Side-chain chemistry at the interface between a designed minibinder and a phage tail assembly chaperone-like protein

The target is a phage tail assembly chaperone-like domain-containing protein, possibly shown here as a single domain. The site poses a mixed chemical problem. Its N-terminal stretch presents two adjacent acidic residues, D7 and D8, beside the apolar F9, A10 and V11. The neighboring strands carry basic side chains (K17, R21, R33) interspersed with I18, S19 and V35, while F38 and A46 add a further apolar patch. A binder therefore has to offer positive charge in one region, negative charge in another, and apolar surface between them.

Target sequence: MARPTQDDFAVFTTRPKISTRDNDESSPTFGQRVVRDFTDAEWDDAKASAQYEIDNWDEAQLGRIRGERDYLLQQSDWAINNDSPLSSADQASVTTWRQELRDLPTSEADVADIVIPACPVSGVVDR

Starting binder sequence: SGETLEDIIESFKRYVKQAIKFAYGDAEPDEELTEEEQELLLELLEEAFEKFIEKLEAYIERNQ

The starting binder is a 64-residue helical minibinder. Its helix 1 lies along the acidic stretch and the F38 patch, and its helix 2 faces the strands, where binder E31 and E37 form salt bridges with target R33 and binder L40 packs against K17, I18 and V35. All structures and outcomes described here are computed, and no effect has been measured at the bench. Each trial is compared with the current lead, meaning the best-ranked design up to that point.

The first trial combines Y24F, G25P and E36A. In the starting binder, loop residues Y24 and G25 only approach target R33 and S19, respectively, while E36 on helix 2 packs against V35. Introduced into the binder, the three mutations give a predicted affinity that is improved, and all three are carried forward. F24 now packs on S19, P25 packs on I18, and A36 keeps its contact with V35. Elsewhere, binder S11 gains a hydrogen bond to D8 and R14 gains a salt bridge with it. Removing a charge beside apolar V35 may help, but the trial does not separate the three contributions.

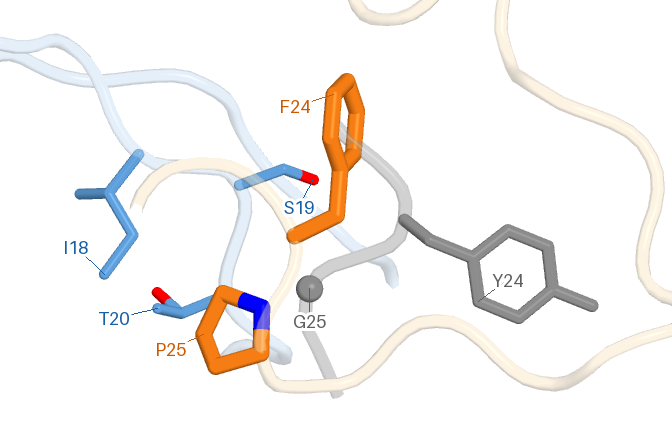
Close-up of G25P and Y24F near target residues I18, S19 and T20, with the old side chains in gray, the new ones in orange and the target's residues in blue. Here and below, any dashes link polar atoms that lie close in one sampled model; the text follows the consensus of the predictions, so the two can differ.

The next trial introduces S11K, Y15N and P25T. On helix 1, S11 hydrogen-bonds to target D8 and Y15 packs across D8, F9 and A10; P25 sits on I18. For the binder carrying these mutations, association with the target is predicted to be on par with the current lead, which is retained. K11 forms a salt bridge with D8, but R14 loses its own, N15 has no steady target contact, and T25 merely approaches S19. One positive charge replacing another at D8 may partly explain the balance.

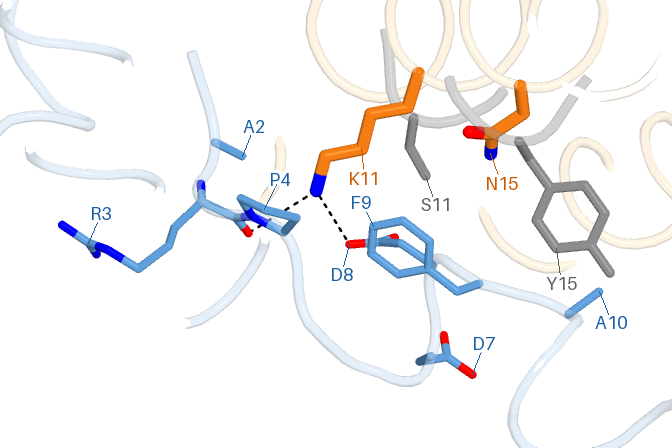
Close-up of Y15N and S11K near target residues A2, R3, P4, D7, D8, F9 and A10.

S11E and K51I are then tried together. S11 hydrogen-bonds to target D8, and K51 on helix 2 forms a salt bridge with target D7 and a hydrogen bond to its backbone. S11E with K51I on the binder: predicted binding down vs. the current lead, which stands. E11 packs on M1 instead, I51 makes no steady contact, and R14 loses its salt bridge with D8. The likely reason is electrostatic, since the pair adds negative charge and removes positive charge close to an acidic stretch.

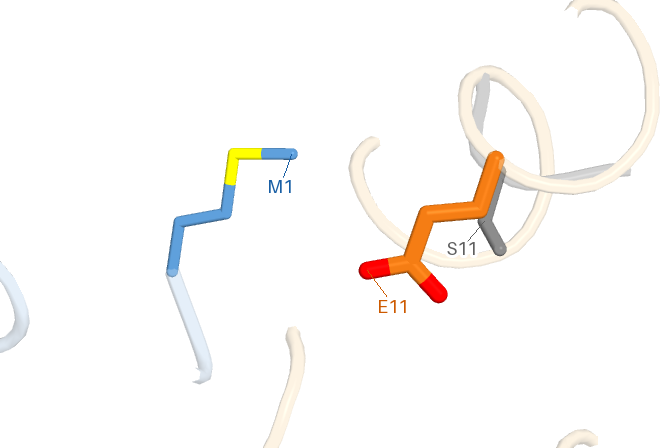
Close-up of S11E near target residue M1, with the old binder laid onto the new pose.

Another trial joins Y15F, P25A and E47L. Y15 packs on target D8, F9 and A10, P25 packs on I18, and E47 on helix 2 only comes near T14. Under these mutations, the predicted affinity of this binder does not move, and the current lead is unchanged. F15 preserves the packing of Y15, A25 loses steady contact, and L47 remains merely near T14. The R14 salt bridge with D8 disappears while binder K55 gains one. Retention of the aromatic ring at position 15 probably matters more here than loss of its hydroxyl.

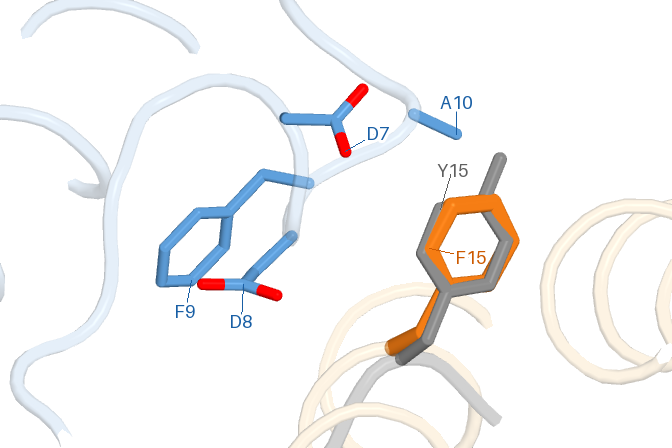
Close-up of Y15F near target residues D7, D8, F9 and A10.

Y15F and P25A are also tested without E47L, starting from the same contacts on D8, F9, A10 and I18. Relative to the current lead, the pair is not predicted to alter the association with the target, so neither mutation is adopted. F15 again covers D8, F9 and A10, and A25 again has no steady contact; F24 also loses its packing on S19. Comparison with the preceding trial isolates E47L, which makes no discernible difference in this background, consistent with its slight contact with the target.

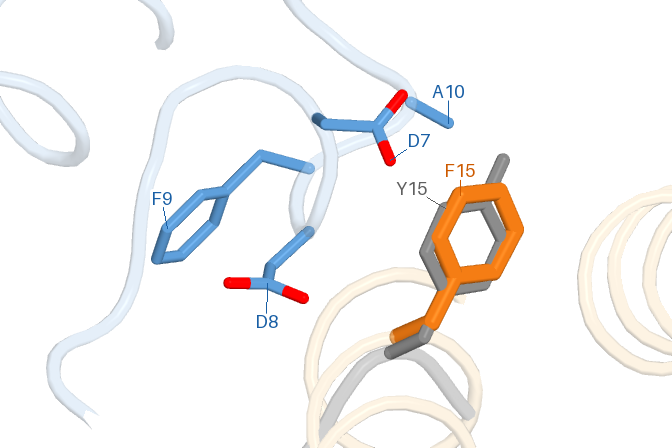
Close-up of Y15F, here without E47L, near target residues D7, D8, F9 and A10.

The following trial changes three helix 1 positions: D7L, S11H and Y15N. Binder D7 packs on target A2, S11 hydrogen-bonds to D8, and Y15 packs on D8, F9 and A10. Against the target, this variant is predicted to perform worse than the current lead, which remains in place. L7 packs on M1 and A2, H11 only approaches A2 and D8, and N15 replaces ring packing with a hydrogen bond to the backbone of D8. Both R14 and K51 lose their salt bridges with the acidic pair, a plausible cause of the decline, although no single mutation can be blamed.

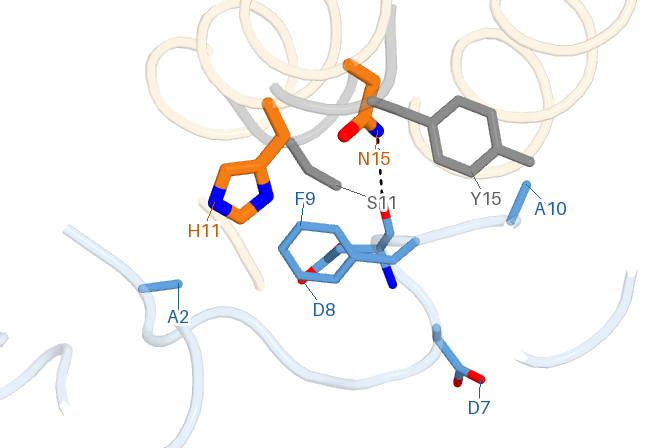
Close-up of Y15N and S11H near target residues A2, D7, D8, F9 and A10.

On helix 2, A36Q is combined with E37D. A36 packs on target V35, while E37 hydrogen-bonds to S19, packs on S19 and R33, and forms a salt bridge with R33. Introduced into the binder, the pair gives a predicted affinity that is conserved, and the current lead is kept. Q36 only approaches V35, whereas D37 keeps the hydrogen bond to S19 and the salt bridge with R33. Aspartate carries the same negative charge as glutamate, which probably accounts for the tolerance at position 37.

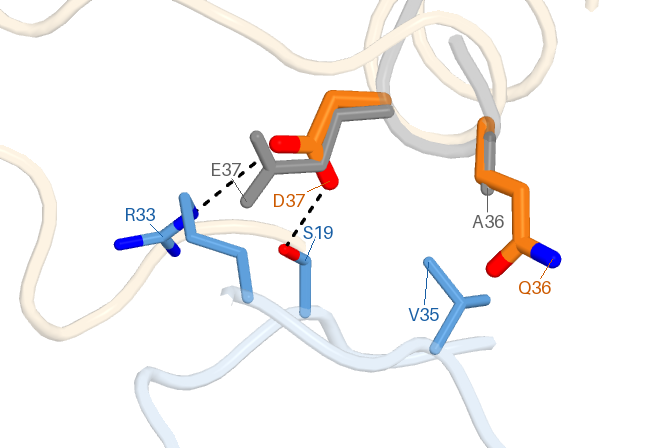
Close-up of E37D and A36Q near target residues S19, R33 and V35.

R14W and E31D come next. R14 packs on target P4 and D8 and forms a salt bridge with D8; E31, in the loop, forms salt bridges with R21 and R33. For the binder carrying both mutations, association with the target is predicted to be disfavored relative to the current lead, and neither is retained. W14 only nears E53, and D31 keeps R33 but loses R21. S11 also loses its hydrogen bond to D8. Tryptophan cannot supply the positive charge that R14 offers D8, a likely contributor, though the E31D change is not separated from it.

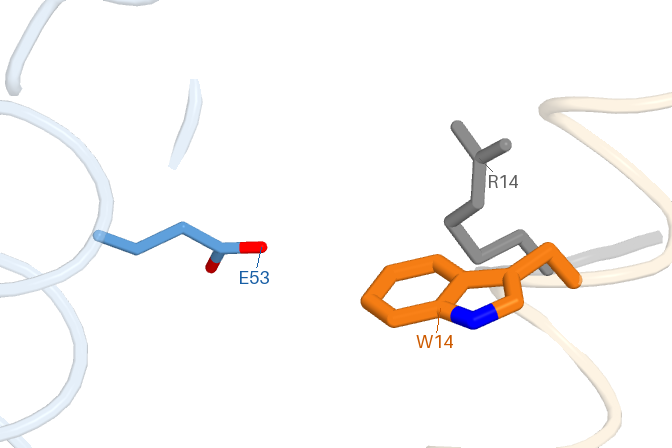
Close-up of R14W near target residue E53, with the old binder laid onto the new pose.

The trial of P25Q, L40E and E47N spans the loop and helix 2. P25 packs on target I18, L40 packs on K17 and V35, and E47 lies near T14. P25Q, L40E and E47N on the binder: predicted binding far down vs. the current lead, which is unchanged. Q25 still packs on I18, E40 keeps K17 but loses V35, and N47 has no steady contact. Y15 and Q18 lose F9, and F22 loses A46. Placing a charge where leucine met apolar V35 is the most plausible reason, though the mutations were not tested apart.

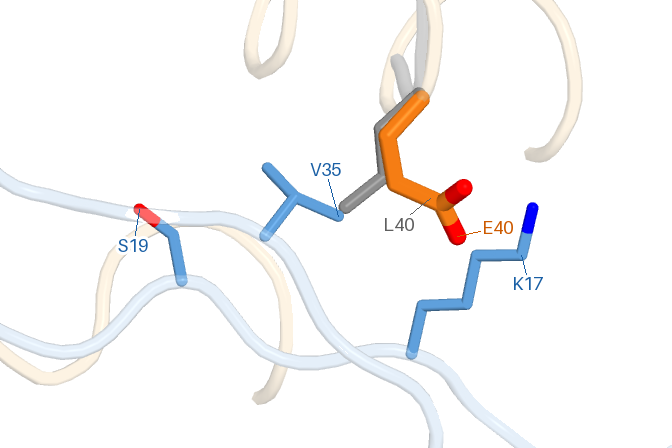
Close-up of L40E near target residues K17, S19 and V35.

A23M is paired with F24Y at the end of helix 1 and the start of the loop. A23 forms a backbone-backbone hydrogen bond with target S19, and F24 packs on that same residue. Under the pair, the predicted affinity of this binder moves sharply downward, and the current lead persists. Yet M23 keeps the backbone bond and Y24 keeps its packing. The losses lie elsewhere: R14 gives up its salt bridge with D8, and Y15 its packing on D8 and F9. The contacts at the mutated positions do not explain so large a drop.

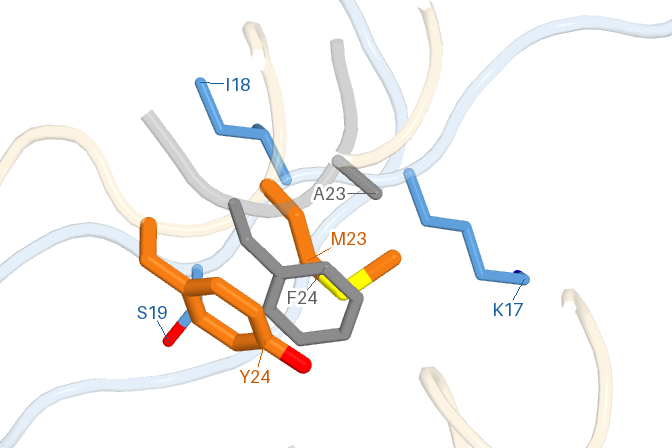
Close-up of A23M and F24Y near target residues K17, I18 and S19.

F22L and A23V form the next pair. F22 packs on target V11, F38 and A46, and A23 holds its backbone bond with S19. Relative to the current lead, the pair is predicted to weaken the association with the target, so both mutations are set aside. L22 retains F38 and A46 but loses V11; V23 keeps the backbone bond and adds packing on K17, while binder E43 loses its salt bridge with K17. Loss of the aromatic ring at position 22 may contribute, but A23V could equally be involved.

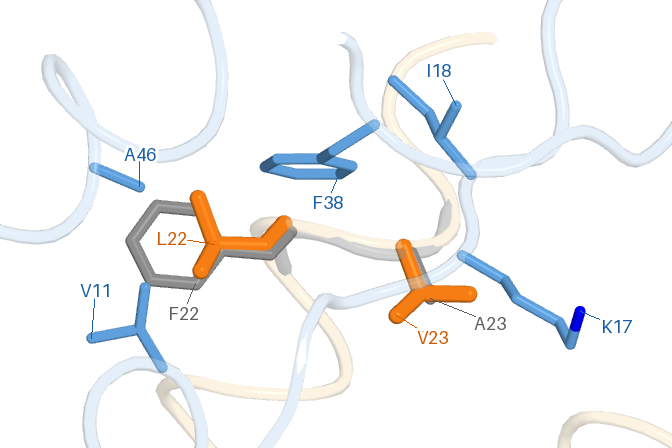
Close-up of F22L and A23V near target residues V11, K17, I18, F38 and A46.

Y15H and F24N are examined together. Y15 packs on target D8, F9 and A10, and F24 packs on S19. Against the target, the double variant is predicted to perform worse than the current lead, which holds. The modelled pose shifts: H15 only approaches D8, N24 only approaches R33, and the hydrogen bond from S11 to D8 is lost. Both replacements are more polar than the rings they displace, which fits the loss of packing at each position.

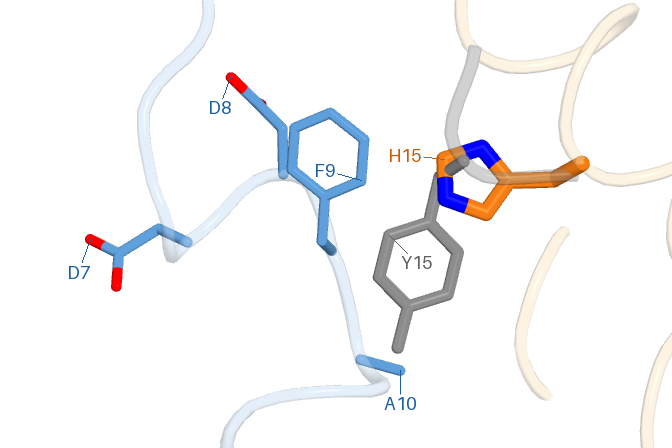
Close-up of Y15H near target residues D7, D8, F9 and A10.

The trial of A19G and F22Y returns to helix 1. A19 has no steady target contact, while F22 packs on target V11, F38 and A46. Introduced into the binder, the pair gives a predicted affinity that is improved, and both mutations enter the current lead. G19 still has no steady contact, and Y22 packs on F38 and A46 but not V11. K55 gains a salt bridge with D8 as R14 loses its own. Tyrosine keeps the aromatic ring at position 22, which suits this patch, but the contribution of A19G remains unresolved.

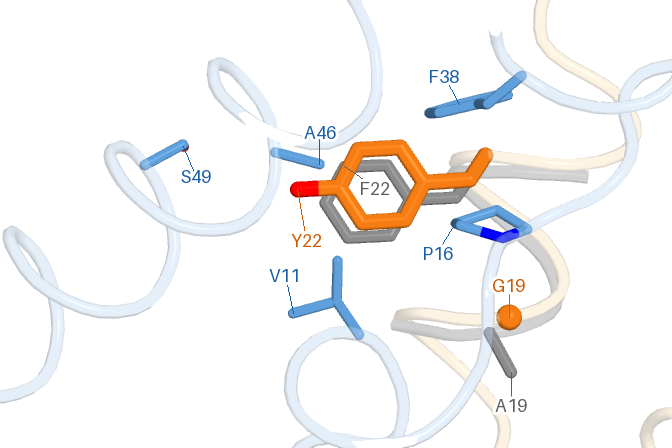
Close-up of F22Y and A19G near target residues V11, P16, F38, A46 and S49.

D7E and Q18N are added to that lead. Binder D7 packs on target A2 and hydrogen-bonds to its backbone; Q18 packs on F9 and V11 and hydrogen-bonds to the backbone of A10. For the binder carrying both, association with the target is predicted to be favored over the current lead, and both are carried forward. E7 keeps only the packing on A2, and N18 only that on F9. These local losses do not explain the gain; new hydrogen bonds from R14 to the backbone of A2 and R3 may compensate.

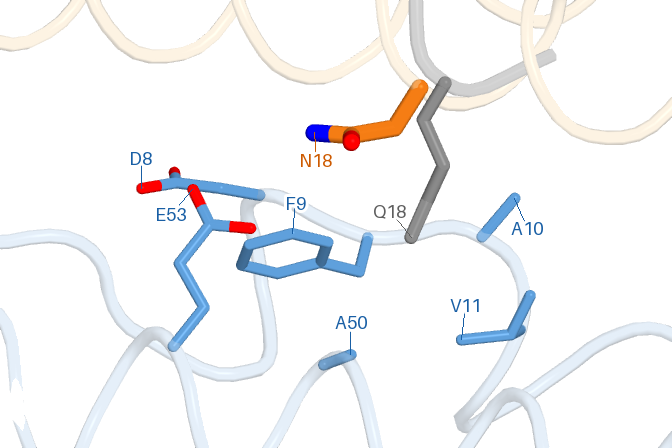
Close-up of Q18N near target residues D8, F9, A10, V11, A50 and E53.

L33F is tested with A36G. Binder L33, in the loop, only approaches target R33, and A36 packs on V35. L33F with A36G on the binder: predicted binding flat vs. the current lead, which is retained. F33 still only approaches R33, and G36 merely nears V35. The contact at position 36 is probably too small a part of the interface for its trimming to matter.

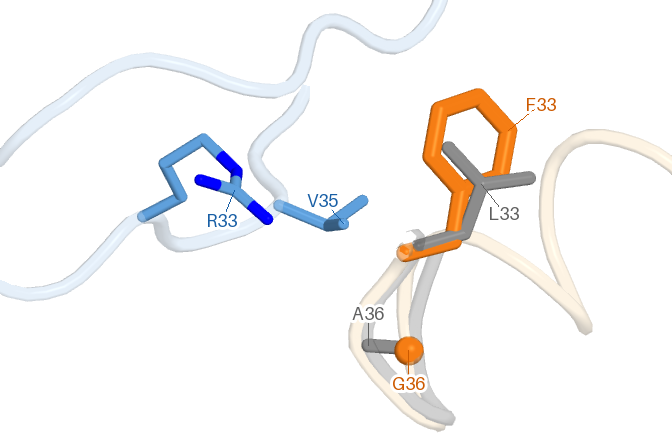
Close-up of A36G and L33F near target residues R33 and V35.

S11E appears again, now with E43W. S11 hydrogen-bonds to target D8, and E43 on helix 2 forms a salt bridge with K17. Under this pair, the predicted affinity of the binder moves downward, and the current lead stays as it was. E11 places like charge close to D8, while W43 packs on T14 and K17 without the salt bridge. Repulsion at D8 and the lost charge pairing at K17 are both plausible causes, and the trial cannot rank them.

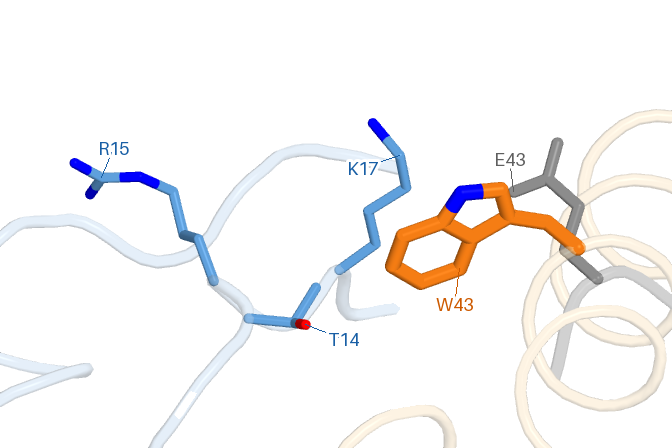
Close-up of E43W near target residues T14, R15 and K17.

F24K and K51R are also combined. F24 packs on target S19, and K51 packs on target D7 and forms a salt bridge with it. Relative to the current lead, the pair is not predicted to alter the association with the target, so neither is adopted. K24 only approaches S19, while R51 forms salt bridges with both D7 and D8 and hydrogen-bonds to the backbone of D7. Arginine preserves the positive charge at position 51, which may offset the weaker contacts in the loop.

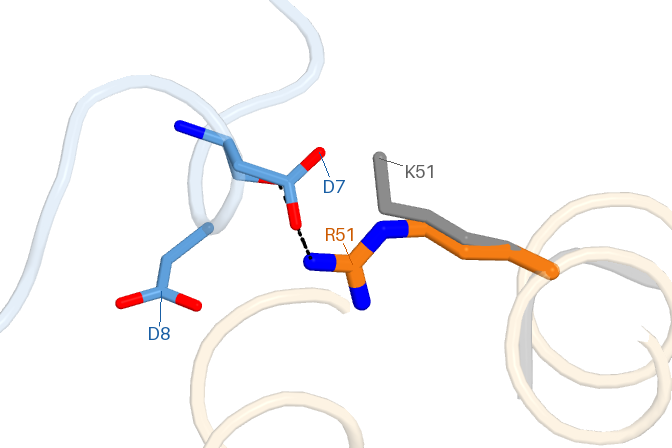
Close-up of K51R near target residues D7 and D8.

The best design overall is therefore the lead established by D7E and Q18N, which also carries Y24F, G25P, E36A, A19G and F22Y. It is predicted to bind far better than the starting binder, and its modelled interface is confident.

Final binder sequence: SGETLEEIIESFKRYVKNGIKYAFPDAEPDEELTEAEQELLLELLEEAFEKFIEKLEAYIERNQ

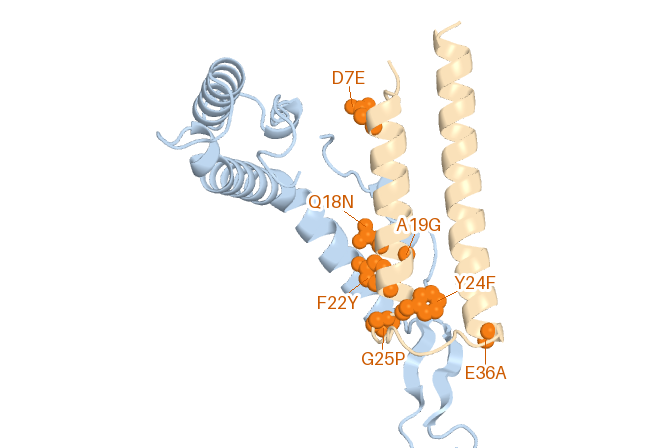
The whole final complex, with the target in pale blue, the binder in pale orange, and the side chains that differ from the start as orange spheres.

Taken together, the predictions favor a binder that matches this target's charges region by region. Facing target D7 and D8, positions 14, 51 and 55 suit basic side chains; lysine and arginine both appear acceptable at 51. Position 11 tolerates serine or lysine, whereas glutamate there falls in weaker combinations both times. Facing R21, R33 and K17, positions 31, 37 and 43 suit acidic side chains, and aspartate can stand in for glutamate at 37. Position 22 favors an aromatic ring against F38 and A46, with tyrosine in the best design. At position 15 phenylalanine serves as well as tyrosine, histidine falls in a weaker pair, and asparagine gives mixed results. Position 40 should probably stay apolar beside V35, and alanine at 23 seems prudent, since both larger replacements occur in weaker pairs. Positions 25 and 36 are more permissive. The main things to avoid are added negative charge near D7 and D8, loss of the basic residues there, and charge at position 40, although most of these lessons rest on mutations made in combination.